# Mutating a minibinder against ribosomal RNA small subunit methyltransferase D

The starting design is a 66-residue minibinder that sits against its target, ribosomal RNA small subunit methyltransferase D from Pseudomonadota, mainly through its second and third helices.

Target: MRVKPSRIRIIAGKWRGRKLEVIDAPGLRPTQDRVRETLFNWIQQEIVGARCLDLFAGTGALGFEALSRDASEVIMVESDAKAVEYLKQHAELLKSENQMIQLADAMSWLKQGVKGFDIIFLDPPFKQGYIEKCCAIIKQESLLNTNGLVYIESEKNLEIPDGWHIKKQKNAGQVQSLLIELSQE

Starting design: QELRERYGRPAFQRFLRQLSADERQRVRQMYREFVEENGLDYSFQYDDDEELYIEFIRQVIEYFNQ

Predicted structure:
């Protein structure tokens, strides 16, 4: 019995309702619409005009949703060449021009110190310590603009690193969603 | 029709791409003010009133062209 191809749906904005085919890989679960909807409700007042980083871009679900909601630019970093091909095909299909798709290892890319982000999305493979490492680099290299935000999807019960404040938190099944900012003072 | 060409979403996307960090902060501030002044919620920006969103875009673009 053949499994239907996985698709992501853009929830709102100029591409609302568009469906994008994604890589059907073993063990990969598509991000649920409700999780993306929750995130974008949290950042509704910050997304228009925001410069965003989608560091573990995968299917592009977060990055393209951000662009659909009038983010000013999204840099999408992805290490898998096939996934990058899908991202480029999606951008072409949507006639999207405000993305920058980078075939690169996420940690290597982040360490280059590209600055000026208003929102950074972190949806890495779970239980490999990426969240702690990324948050340390983002803080140490000052990659966020003033009042910048980091969105995290992680395994349940992940503790955020020192120096960060949780603005929003929600658990859905085995996934924890967090919106964090650098601690004041 | 002319407003849609000048201040539609494609024009807005091209405009947003050219902004500096400080200019993007100003756009976000203008958006928050627009939403509050018009008694809207966050869903406004995603098709509740296209004409009103075009008016927001016009206000932003004209602000930066002065």

On binder helix 2, Arg9, Phe12, Gln13, Leu16 and Arg17 cover a patch that includes target Lys14, Val48, Asp70, Ser72 and Asn98. On helix 3, Arg24 and Arg28 each form a salt bridge with target Asp118 and a hydrogen bond to the backbone of target Gly49. Binder Tyr53, on helix 4, hydrogen-bonds to target Asp70.

All structures and binding effects described here come from a prediction model, not from experiments. Each mutant is built on and compared with the reference, meaning the best design so far. Mutations always refer to the binder.

## Y31R and Y46D

By the model, this mutant is about as likely to bind as the starting design, which remains the reference. Arg31 on helix 3 rests on target Val48 as the tyrosine does, and loop position 46 only grazes target Gly13 with either side chain. Binder Arg17 loses its hydrogen bond to target Asn98.

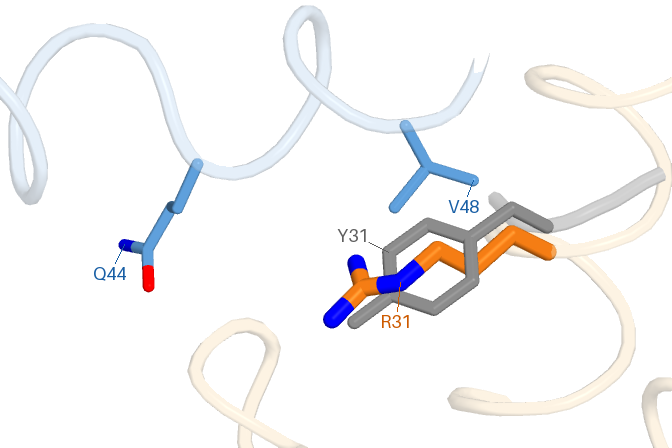
Y31R beside target Gln44 and Val48, with the old side chain in gray, the new one in orange and target residues in blue. Dashes in these pictures mark polar contacts in a single prediction; a bond that most other predictions lack is treated as absent in the text.

## Q25V and F56H

The model rates this pair less likely to bind. In the reference, Gln25 on helix 3 skims target Asp118 and Thr146, and Phe56 on helix 4 skims target Val48. The mutant cannot be placed reliably, and such light contacts do not explain why.

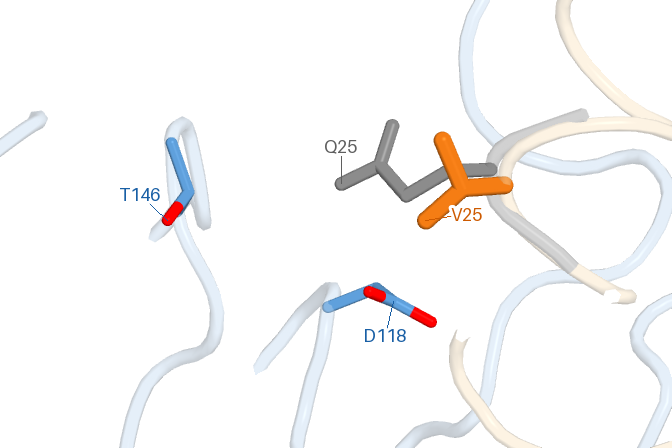
Q25V with target Asp118 and Thr146.

## R9K and R24L

Predicted binding becomes less likely, and the mutant's position is uncertain. Lys9 preserves the charge of an arginine that lies against target Lys14. Leu24 can reproduce neither the salt bridge to target Asp118 nor the hydrogen bond to target Gly49, making it the likelier cause, though the pair cannot show that.

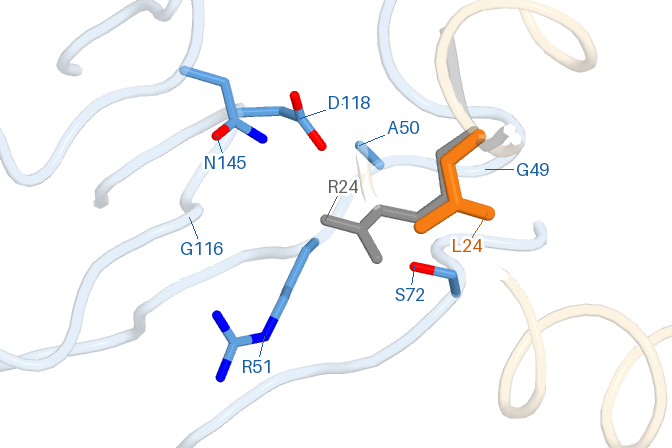
R24L among target Gly49, Arg51, Ser72 and Asp118.

## R17L and Y31H

This mutant is far more likely to bind, by the model, and becomes the reference. On helix 2, Leu17 gives up arginine's salt bridge to target Glu97 and hydrogen bond to target Asn98, and lies against target Glu73 and Asn98. His31 only brushes target Gln44 and Val48. Binder Gln13 also loses its hydrogen bond to target Asp70.

A compact nonpolar residue may fit position 17 better than a flexible arginine, since exposed salt bridges often contribute little. Neither mutation is tested alone, however.

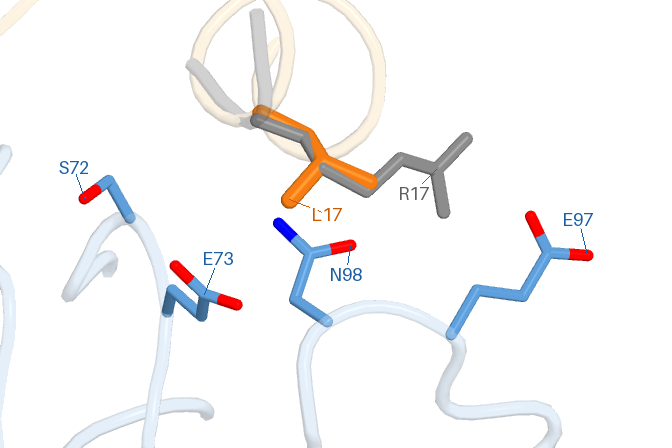
R17L with target Ser72, Glu73, Glu97 and Asn98.

## Q13W and A21N

Together these lower the modelled likelihood of binding. Trp13 on helix 2 spreads over target Lys14, Glu97 and Asn98, without the earlier backbone hydrogen bond to that asparagine. Asn21 on helix 3 stays peripheral, near target Asn145. The binder shifts and its Arg24 lets go of target Gly49, perhaps because the bulky indole needs room.

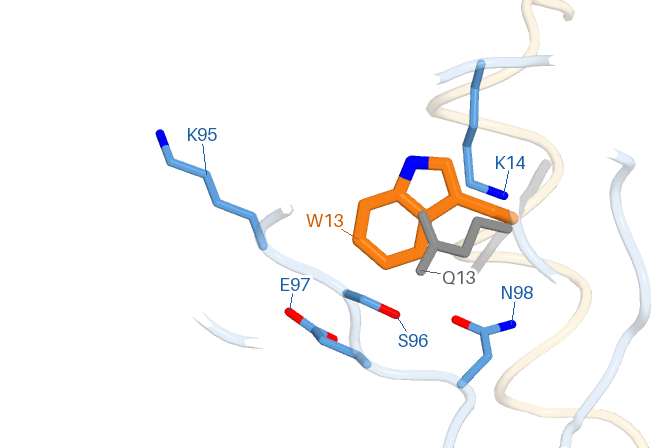
Q13W with target Lys14, Glu97 and Asn98.

## Q13S and D48V

The model finds this mutant more likely to bind, so both mutations join the reference. Ser13 keeps the backbone hydrogen bond to target Asn98 and hydrogen-bonds to target Lys14, which glutamine merely leans on. In the binder loop, Val48 loses aspartate's faint contact with target Arg16. The new hydrogen bond is a plausible cause, although the loop mutation may contribute.

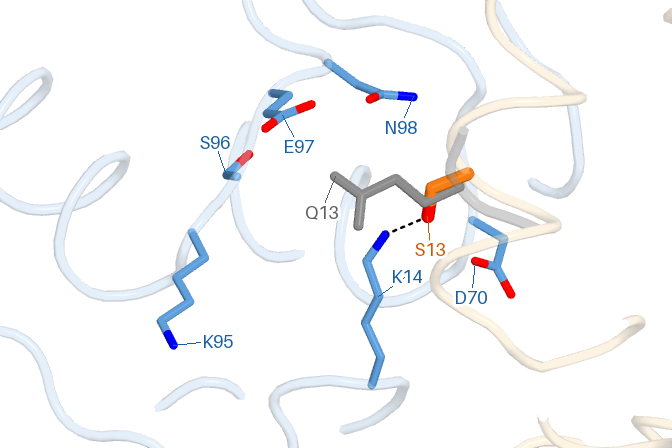
Q13S with target Lys14, Asp70 and Asn98.

## R32T and Q45L

The predicted chance of binding hardly moves, and the reference stands. Thr32 on helix 3 loses arginine's contact with target Gln45. In the binder loop, Leu45 trades a glancing contact with target Gln44 for others with target Gly13 and Val48. Neither original side chain appears essential here.

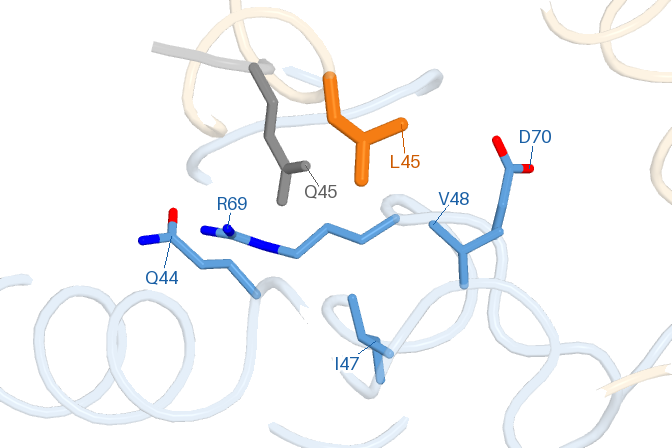
Q45L with target Gln44, Val48 and Arg69.

## L16Y

This single mutation makes binding far less likely in the model. Leu16 on helix 2 nestles against target Gly49, Asp70 and Ser72, whereas the tyrosine mutant has no dependable placement. The space is probably too tight for a rigid ring with a hydroxyl.

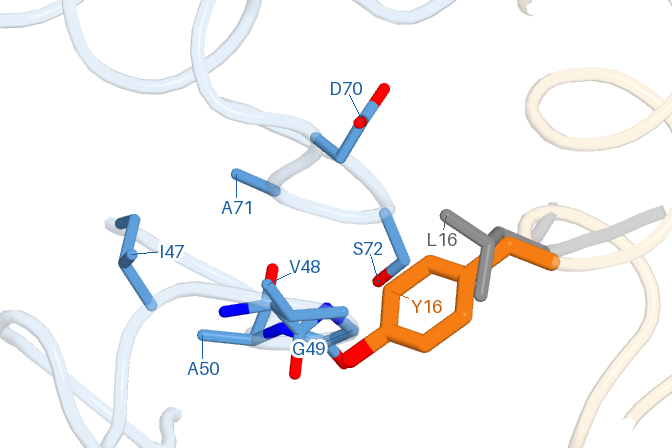
L16Y, laid onto the reference pose, with target Gly49, Asp70 and Ser72.

## L17D and R24K

The mutant is much less likely to bind, by the model, which finds no convincing arrangement for it. Asp17 would put a negative charge where leucine meets target Glu73. Lys24 stays positive but lacks the branched guanidinium group that lets arginine engage target Asp118 and Gly49 together. Either change could be responsible.

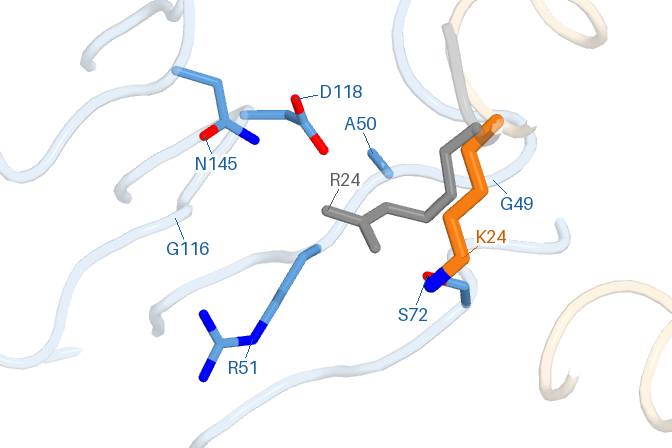
R24K with target Gly49, Arg51 and Asp118.

## Y46N

Modelled binding is about as likely as before, so the reference keeps its tyrosine. That loop residue touches target Ala12 and Arg69, while asparagine reaches only the alanine. The ring seems dispensable in this background.

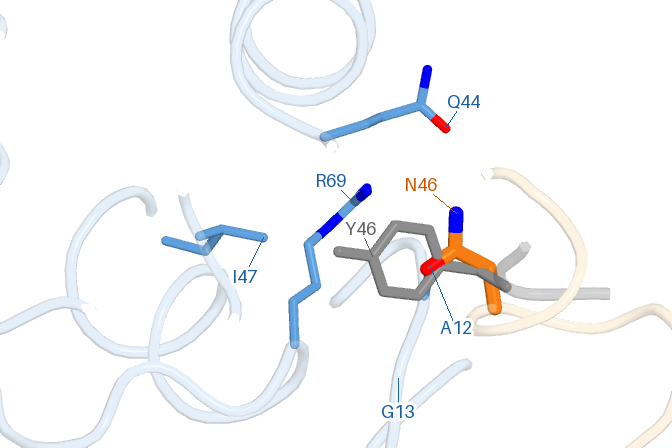
Y46N with target Ala12, Gly13 and Arg69.

## L17F and Y53P

With these mutations, the model considers binding less likely. Phe17 keeps leucine's partners, target Glu73 and Asn98, but Pro53 loses tyrosine's hydrogen bond and packing with target Asp70. Proline may also disturb helix 4, though a cost from the larger Phe17 cannot be excluded.

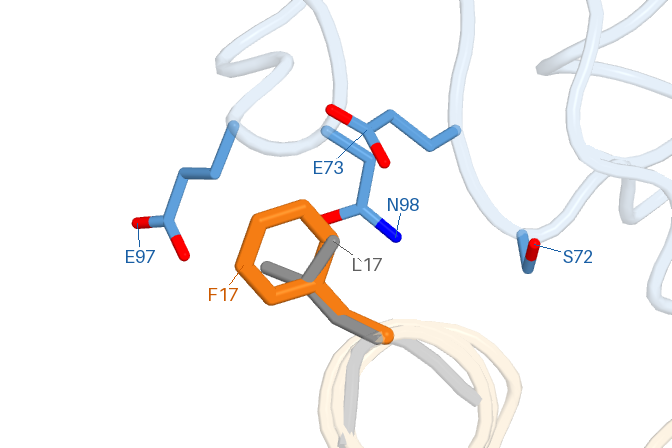
L17F with target Glu73, Glu97 and Asn98.

## R24M

The computed likelihood of binding falls sharply. Met24 rests on target Ser72, and the links to target Asp118 and Gly49 are gone. The binder shifts, pulling its Leu16 off target Asp70 and its Leu17 off target Glu73. This mutant isolates position 24 and suggests that the arginine also helps hold helix 2 in place.

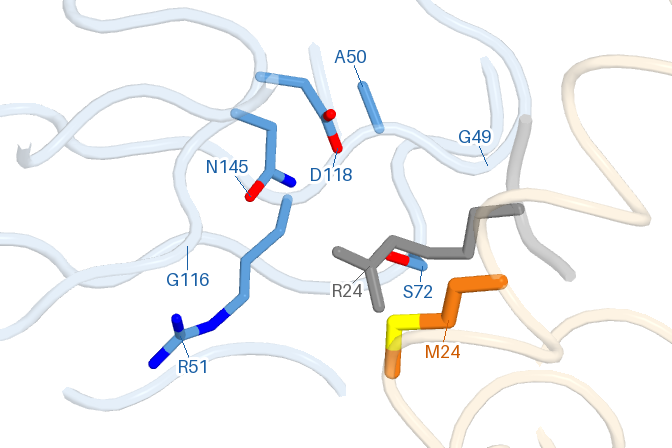
R24M with target Gly49, Ser72 and Asp118.

## A21Y and R24E

By the model, this pair is far less likely to bind. Tyr21 settles against target Asn145, and Glu24 hydrogen-bonds to target Ser72 in place of arginine's usual partners. Binder Arg28 turns from target Gly49 to form a salt bridge with target Glu46. The new contacts apparently cannot offset a charge reversal near target Asp118, although Tyr21 is not tested separately.

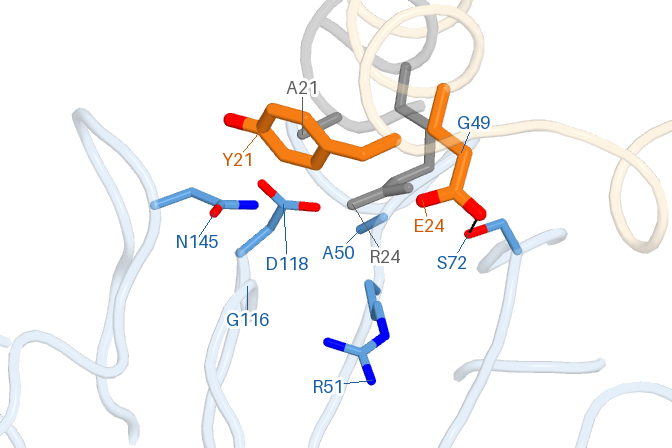
R24E and A21Y with target Gly49, Ser72, Asp118 and Asn145.

## F12H and D47E

Binding is predicted to be much less likely. His12 on helix 2 retains phenylalanine's contact with target Asp70 but not with target Val48. In the loop, Glu47 loses aspartate's salt bridge to target Arg16 and only skims target Ala12 and Gly13. The more polar ring, the longer acid or both may fit poorly.

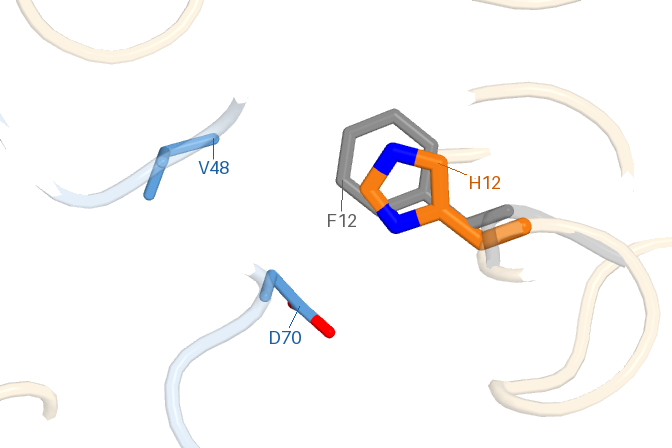
F12H with target Val48 and Asp70.

## R9A

The model judges this mutant far more likely to bind, and it becomes the reference. Ala9 on helix 2 still touches target Lys14 but gives up a salt bridge to target Asp70. Binder Gln45 gains packing and a backbone hydrogen bond with target Arg69, and binder Tyr46 moves from target Ala12 to Lys14. Removing a long cation beside that lysine may ease repulsion and let the loop settle. Binder Phe12 also leaves target Val48, so that contact appears unnecessary.

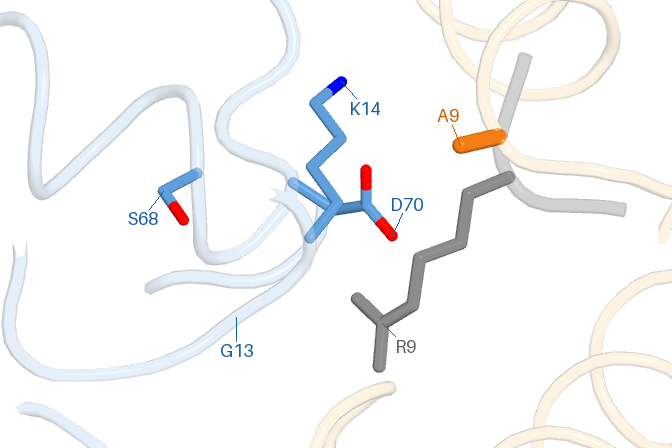
R9A with target Gly13, Lys14, Ser68 and Asp70.

## The design with R9A, Q13S, R17L, Y31H and D48V

The best design overall carries these five mutations. It has a confidently predicted interface and is far more likely to bind than the starting design, by the model.

Final design: QELRERYGAPAFSRFLLQLSADERQRVRQMHREFVEENGLDYSFQYDVDEELYIEFIRQVIEYFNQ

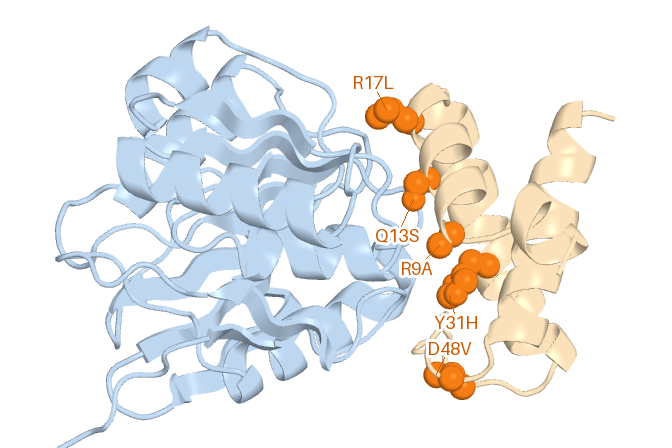
The final complex, with the target in pale blue, the binder in pale orange and the side chains that differ from the start as orange spheres.

## What this target wants from a binder

The predictions favor arginine at binder position 24, joining Arg28 in holding target Asp118 and the Gly49 backbone. Along helix 2 they favor modest side chains: alanine at 9 and leucine at 16, with serine at 13 and leucine at 17 supported only by paired mutations. Paired evidence also argues for keeping binder Phe12 and Tyr53 against target Asp70, and binder Asp47 against target Arg16.

Binder positions 31, 32, 45 and 46 appear tolerant in the backgrounds tested. The model most clearly disfavors replacing Arg24, placing tyrosine at 16 or retaining arginine at 9. With less certainty, it also disfavors tryptophan at 13, aspartate at 17 and proline at 53.